The target is sorting nexin-3.

Target sequence: MPPPPKLPSPTPRSPPSLHRPIMQAMPYARQQSFDEIYGPPENFLEIEVRNPRTHGIGRSMYTDYEILCRTNIPAFKLRQSSVRRRYSDFEYFRDILERESARVTIPPLPGKVFTNRFSDDVIEGRRAGLEKFLKIVVGHPLLQTGSKVLAAFVQDPSWNRHAW

Starting binder: MSEEVERFLERALEALERLPESDEEFARSLRRRFMRLFLRYGPSDRRLELLDRFWPAYVRFYFRRDERERERDD

Structure prediction before any mutation:
């Protein structure tokens, strides 16, 4: 079986204009029918926040959570992934997302808790609230298809809040 | 065609604004249909305007209970 006949076309000169007709903005589906024949039938993105774990002792104690992500959307590199994030990672992520997506209303995080932060009630309340936050955020069409920080936050185990 | 898409997006916004907060599955269905049409037909000034109105209402739908609980605690 020979390799695919061609490399991608030369670097595009500019992105398509938003004022162009929609039908011209969707030529990939017709020119690259490979995804239509062999790809998944419809975009999906499923998120869970689960498995709280508390690490360290004393002043170094913190709780993180597993983000399980399943998706067929190309902006997300992995079909299934698991990363761990703590509450302060979500705070940095929300701040970055709000800065980069001024057009998009970003939902609130669950409230900050300064005392008893390792109680079961606080840990579970944060788990549920962080899950609700992410499930809503990934549902916005402009974020789902174009937010690099969102894709990295939910899938990249090397996510670095200072690189954004 | 464009008018029919935009009419549906307008009706979805109106339906969401009146939807009881217990009806989360219908809200998700509205959002899925809104997103599918938006991505299929692409952005336009009008469709972006409708998305800009729909999305905050969708966010408010999920946080409406939390707002009431904060007001009750006052």
């Amino acid at each position: 079986m020979p390799p695919p006949p061609k490399l991608p076309s030369p670097t595009p000169r500019s992105p398509p204009s938003l004022h162009r007709p929609i039908m011209q903005a969707m030529p990939y589906a017709r020119q690259q029918s490979f995804d239509e024949i062999y790809g998944p039938p419809e975009n999906f993105l499923e998120i869970e926040v689960r498995n709280p774990r508390t690490h360290g002792i004393g002043r170094s104690m913190y709780t993180d959570y597993e983000i399980l992500c399943r998706t067929n959307i190309p902006a997300f590199k992995l079909r299934q992934s698991s990363v761990r994030r703590r509450y302060s990672d979500f705070e940095y992520f929300r701040d970055i997302l709000e800065r980069e997506s001024a057009r998009v209303t970003i939902p609130p995080l669950p409230g900050k808790v300064f005392t008893n932060r390792f109680s079961d009630d606080v840990i579970e309340g944060r788990r549920a609230g962080l899950e609700k936050f992410l499930k809503i955020v990934v549902g916005h069409p402009l974020l789902q298809t174009g937010s690099k920080v969102l894709a990295a936050f939910v899938q990249d185990p090397s996510w670095n809040r200072h690189a954004w | 065609m464009s008018e029919e898409v935009e009419r549906f997006l307008e009706r979805a916004l109106e339906a969401l604004e009146r939807l009881p907060e217990s009806d989360e599955e219908f809200a998700r269905s509205l959002r899925r249909r809104f997103m599918r049409l938006f991505l299929r037909y692409g952005p336009s000034d009008r469709r972006l305007e409708l998305l800009d109105r729909f999305w905050p209402a969708y966010v408010r739908f999920y946080f409406r209970r939390d707002e009431r609980e904060r007001e009750r605690d006052d």

All structures and effects on binding described here are computed, and none has been checked by experiment.

## Mutant 1: L39F + L51F

In the starting binder, the first baseline, Leu39 in helix 2 rests against target Pro141, and Leu51 in helix 3 touches target His140, Pro141 and Leu142. Predicted binding is greatly reduced, so both leucines stay.

Phe39 still reaches Pro141, but Phe51 keeps only His140. The binder moves, and its Phe38 also leaves Pro141. Two rigid rings may be too bulky for this patch, although their separate effects are unknown.

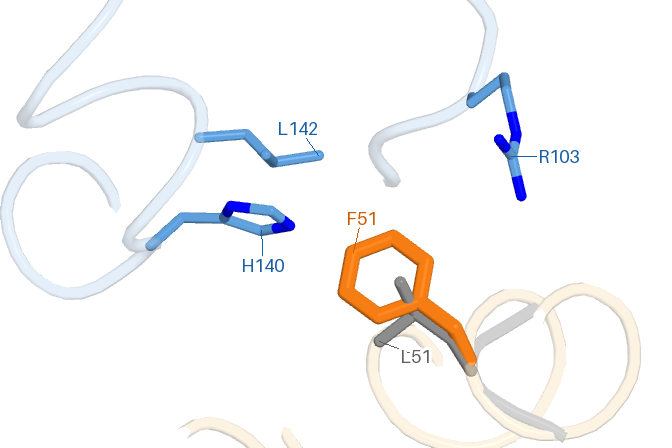
L51F beside target Arg103, His140 and Leu142, with the old side chain gray, the new one orange and target residues blue. The close-ups each come from a single predicted structure, whose polar contacts are dashed; the discussion ignores those that don't recur across predictions.

## Mutant 2: Y62W

Binder Tyr62, in helix 3, touches target Ile136 and hydrogen-bonds through its backbone to target Lys132. The mutant ranks higher and becomes the baseline.

Trp62 preserves both interactions and also lies against Lys132. Its broader ring probably covers more nonpolar surface, including the lysine's hydrocarbon stem. The gain comes even though binder Arg36 loses its salt bridge to target Glu42.

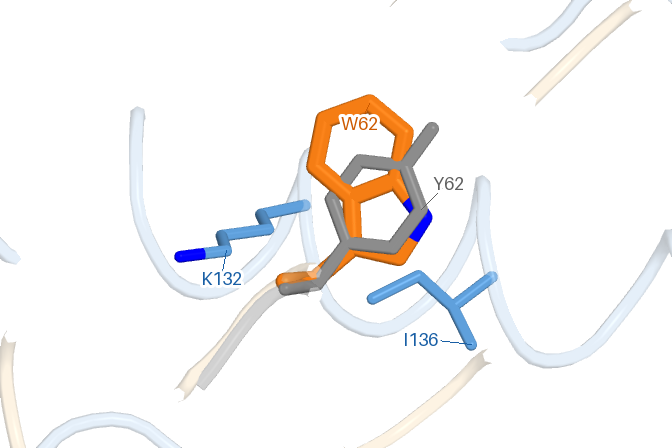
Y62W with target Lys132 and Ile136.

## Mutant 3: E4K + R31E

Binder Glu4, in helix 1, has no lasting contact with the target, while Arg31 in helix 2 touches target Gly139. Predicted binding is essentially unchanged, and neither change is kept.

Lys4 remains free, and Glu31 still meets Gly139. Since glycine has no side chain to pair with a charge, this contact plausibly tolerates either sign.

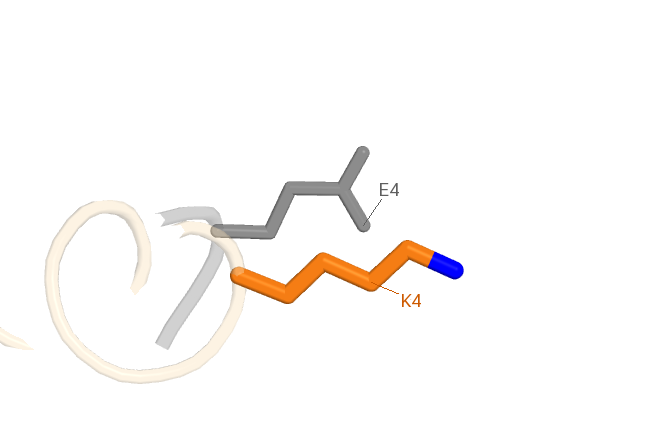
E4K, with no target residue close enough to draw.

## Mutant 4: W55I + F63W

Binder Trp55, in helix 3, contacts target Val104, Thr105, Ile136, Gly139 and His140, and hydrogen-bonds to the Thr105 backbone. Phe63, in the following loop, touches target Pro107, Pro108, Lys132 and Ile136. The pair is predicted to destabilize the complex severely and is discarded.

The mutant cannot be placed reliably on the target, so its contacts are unknown. Isoleucine has neither the breadth of tryptophan nor its ring NH donor, which suggests one cause, but crowding by Trp63 could also contribute.

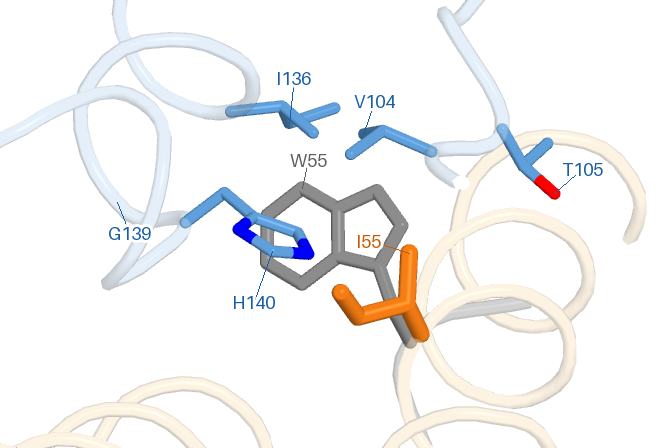
W55I laid onto the baseline pose, with target Val104, Thr105, Ile136, Gly139 and His140.

## Mutant 5: F26E + F63E

Binder Phe26, in helix 2, touches Leu7 and Pro8 near the target's N-terminus. Phe63 covers target Pro107, Pro108, Lys132 and Ile136. Predicted affinity is lower, and the baseline stands.

Glu26 loses its partners, Glu63 retains only Pro108, and binder Trp62 gives up its hydrogen bond to Lys132. A carboxylate is probably a poor substitute for a ring on the largely nonpolar surface under position 63, though this mutant alone cannot separate the changes.

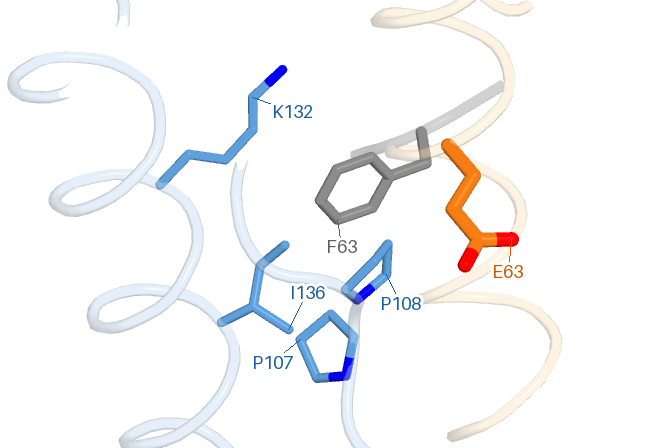
F63E with target Pro107, Pro108, Lys132 and Ile136.

## Mutant 6: F8Y + F26R

Binder Phe8, in helix 1, has no regular partner on the target, and Phe26 touches target Leu7 and Pro8. The mutant ranks level with the baseline and is not adopted.

Neither new side chain engages the target. Phe26's contact with the N-terminal segment therefore appears dispensable.

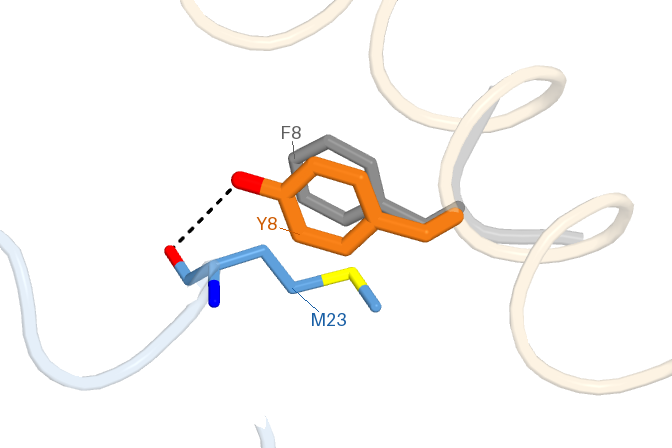
F8Y with target Met23.

## Mutant 7: E4R + F26E

Binder Glu4 is free of the target, and Phe26 again starts against target Leu7 and Pro8. Predicted affinity is about the same, so the baseline is retained.

Neither Arg4 nor Glu26 forms a persistent contact. Because F26E is tolerated here, F63E is the likely cause of the loss in mutant 5.

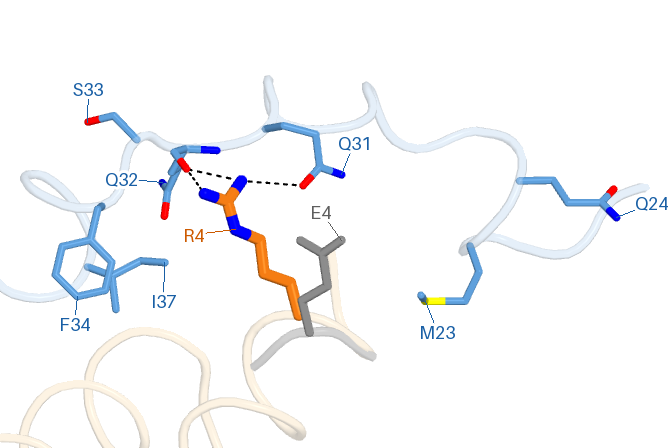
E4R with nearby target residues, including Met23, Gln24 and Phe34.

## Mutant 8: R11E + R36N

Binder Arg11, in helix 1, does not engage the target, and Arg36 in helix 2 only grazes target Glu42. Predicted binding is unchanged, and both arginines remain.

Glu11 finds no partner, while Asn36 brushes target Glu42 and Asn43. Exchanging one marginal contact for another apparently matters little.

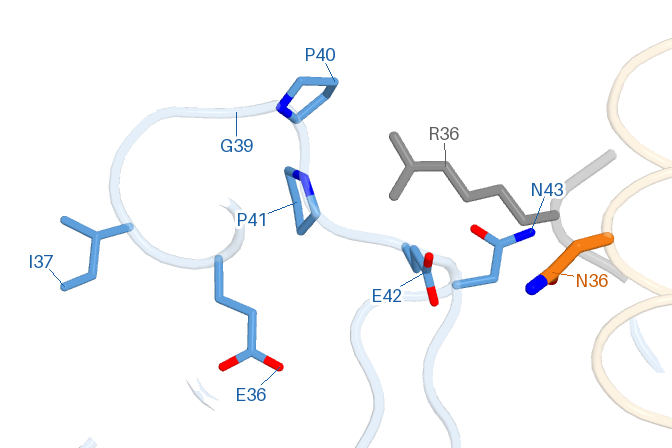
R36N near the target segment from Glu36 to Asn43.

## Mutant 9: R11T + R40I

Neither binder Arg11 nor Arg40, in helix 2, holds a consistent contact with the target. The mutant ranks alongside the baseline and is set aside.

Thr11 now touches target Met26, and Ile40 meets target Asp35 and Glu36. Binder Arg33 also gains a salt bridge to Glu36. These additions bring no predicted benefit, perhaps because they lie outside the main nonpolar patch.

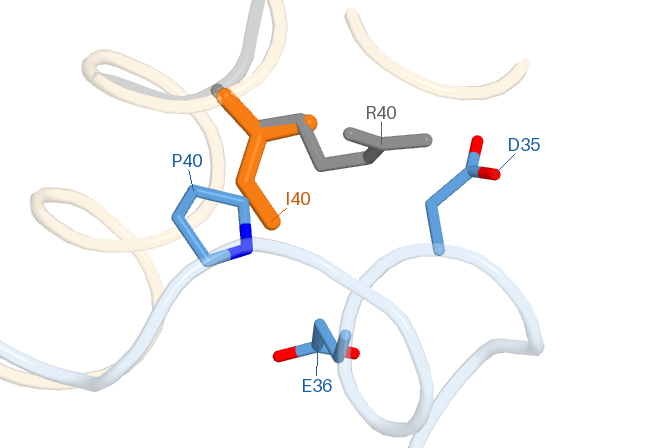
R40I with target Asp35, Glu36 and Pro40.

## Mutant 10: E4A

This change shortens binder Glu4, which has no settled target partner. It is predicted neither to stabilize nor to destabilize the complex, and is not kept.

Ala4 is equally uninvolved. Together with the lysine and arginine variants, this suggests that charge at position 4 is unimportant.

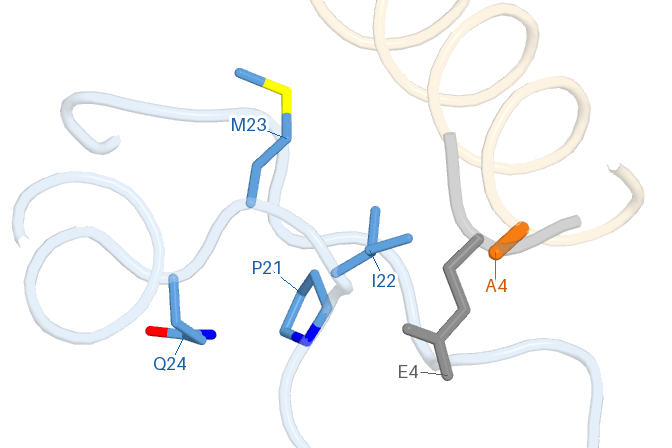
E4A with target Pro21, Ile22, Met23 and Gln24.

## Mutant 11: F8R + V59L

Binder Phe8 does not engage the target, whereas Val59 in helix 3 touches target Thr105 and Pro107. Predicted binding is improved, and both changes enter the baseline.

Arg8 remains out of contact, and Leu59 keeps the same partners as valine. As the binder resettles, its Met35 reaches target Gly139, its Leu48 reaches target Leu142, and Arg36 regains the Glu42 salt bridge, while two other contacts lapse. Leucine is longer than valine and favors helices more, so it may fit better, but an indirect contribution from Arg8 cannot be excluded.

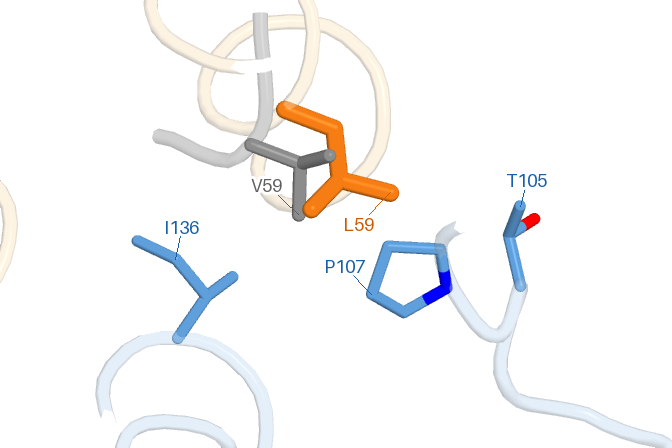
V59L with target Thr105, Pro107 and Ile136.

## Mutant 12: A12L + M35N

Binder Ala12, in helix 1, has no target partner. Met35, in helix 2, lies across target Gly139, His140 and Pro141. The pair is predicted to stabilize the complex and is carried forward.

Asn35 lets go of His140 but keeps Pro141 and hydrogen-bonds to the Gly139 backbone. Binder Leu39 also picks up target Thr145. A short amide suits an exposed backbone group, which may explain the gain. Leu12 makes no target contact but could help the binder's own packing, so neither change earns sole credit.

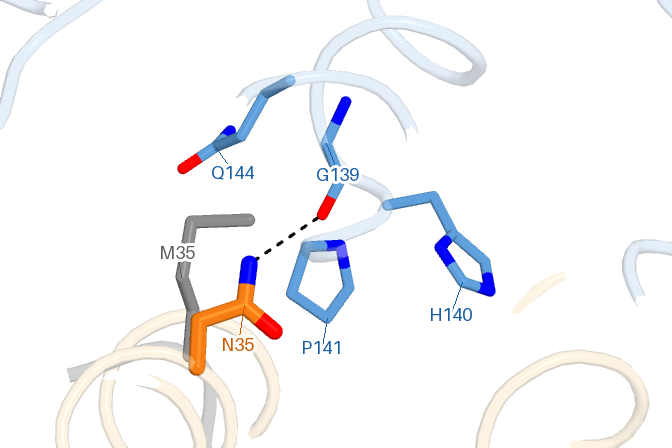
M35N with target Gly139, His140, Pro141 and Gln144.

## Mutant 13: E21A

Binder Glu21 sits in a loop without engaging the target. Predicted affinity stays about level, and the glutamate is retained.

Ala21 makes no contact either, so the removed charge probably has little role in recognition.

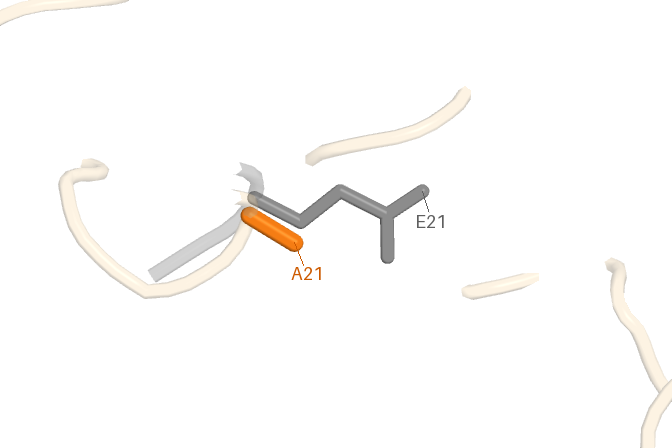
E21A, with no target residue within drawing range.

## Mutant 14: R65H + D73A

Binder Arg65 and Asp73 lie in the C-terminal tail, where neither has a stable target contact. The ranking is much the same, and the baseline holds.

His65 and Ala73 are also unpaired, consistent with these tail positions contributing little.

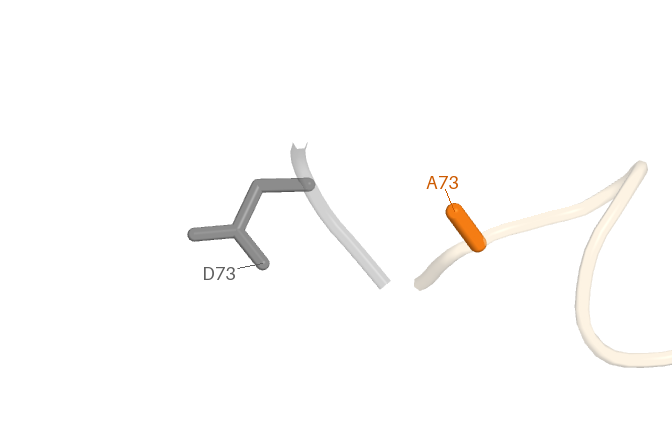
D73A, with no target residue nearby.

## Mutant 15: E67R

This change reverses the charge of binder Glu67, another tail residue without a target partner. Predicted binding is unchanged, and the mutant is dropped.

Arg67 gains no interaction, presumably because no acidic target group is within easy reach.

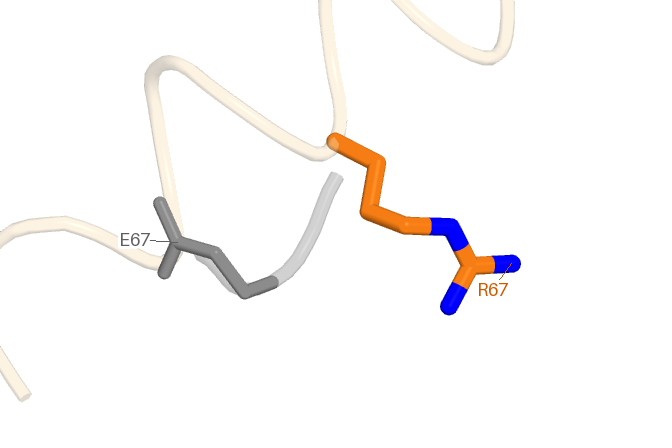
E67R, with no target residue close enough to show.

## Mutant 16: L39Y + L51F

Binder Leu39 now touches target Pro141 and Thr145, and Leu51 contacts target His140, Pro141 and Leu142. Predicted affinity is far lower, and the leucines are kept.

Tyr39 retains its neighbors and adds a hydrogen bond to target Gln144. However, Phe51 and binder Phe38 both lose Leu142, and binder Trp55 loses target Gly139. The new bond apparently cannot offset the disturbed packing. L51F is shared with mutant 1 and is the natural suspect, but both mutants also place a ring at position 39.

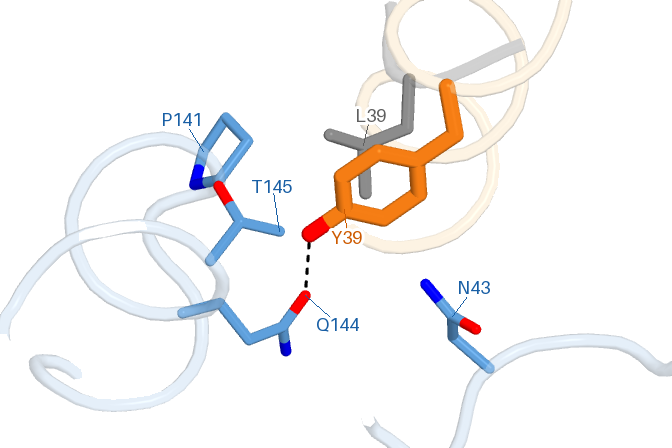
L39Y with target Asn43, Pro141, Gln144 and Thr145.

## Mutant 17: M1G + F26R

In the present baseline, neither the binder's N-terminal Met1 nor Phe26 maintains a target contact. The mutant ranks about equally and is not carried forward.

Gly1 and Arg26 stay unengaged, again suggesting that position 26 need not be aromatic.

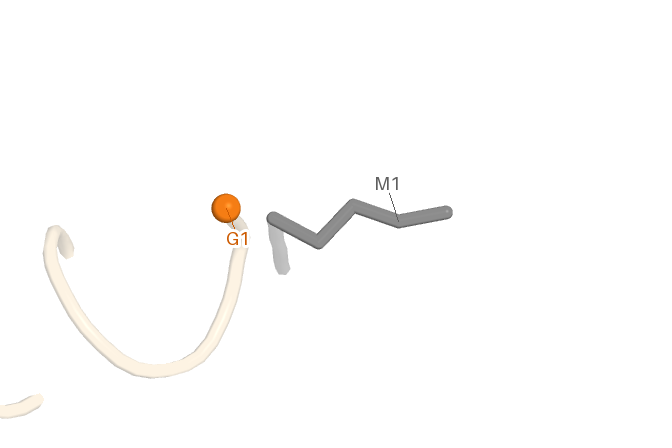
M1G, with no target residue in range.

## Mutant 18: R31L

Binder Arg31 touches target Gly139 and now also hydrogen-bonds to its backbone. Predicted binding is about unchanged, so arginine stays.

Leu31 preserves the contact without the hydrogen bond, and binder Trp55 slips off Gly139. Arginine's bond seems to add little, in keeping with the tolerance for glutamate in mutant 3.

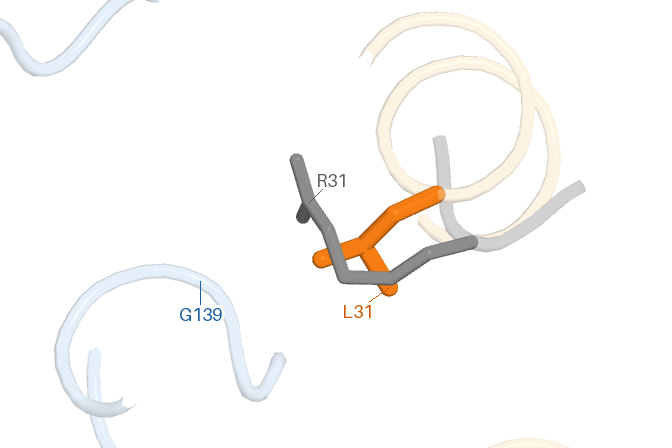
R31L with target Gly139.

## The resulting design

The best design is mutant 12, which carries F8R + A12L + M35N + V59L + Y62W. It ranks far higher than the starting binder, and its interface is modeled with confidence.

Final binder: MSEEVERRLERLLEALERLPESDEEFARSLRRRFNRLFLRYGPSDRRLELLDRFWPAYLRFWFRRDERERERDD

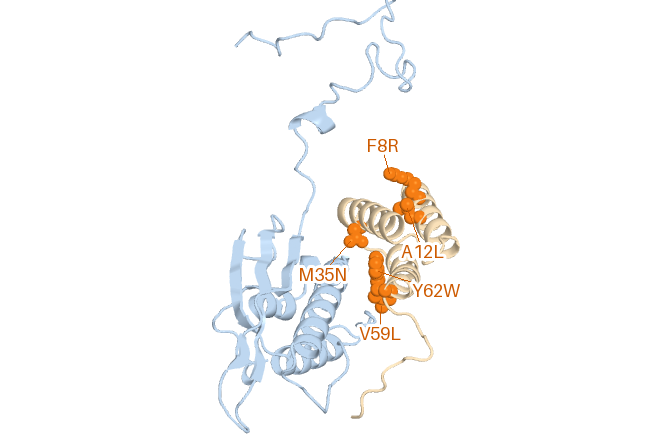
The final complex, with the target pale blue, the binder pale orange and side chains that differ from the start as orange spheres.

## What the predictions favor

The modeled interface depends mainly on nonpolar side chains from binder helices 2 and 3 and the adjoining loop. The predictions favor Trp55 at the center, spanning target Val104, Thr105, Ile136, Gly139 and His140 and bonding to the Thr105 backbone. On one side, they favor Leu59 against target Thr105 and Pro107, the broad Trp62 ring over target Ile136, and Phe63 against target Pro107 and Pro108. Of the adopted changes, only Y62W is tested alone.

On the other side, target Pro141 and its neighbors suit binder Leu39 and Leu51, alongside Phe38. Asn35 offers a short polar partner for the target's Gly139 backbone. Binder Asp52 forms a salt bridge with target Arg103, though its value is untested, and the bridge from binder Arg36 to target Glu42 appears optional.

The predictions disfavor aromatic rings at positions 39 and 51 together, a negative charge at 63, and shrinking Trp55 while enlarging Phe63. Binder positions 4, 11, 21, 26 and 31 and the tested terminal residues accept substitution with little predicted effect, and extra contacts at the rim are no guarantee of better predicted binding.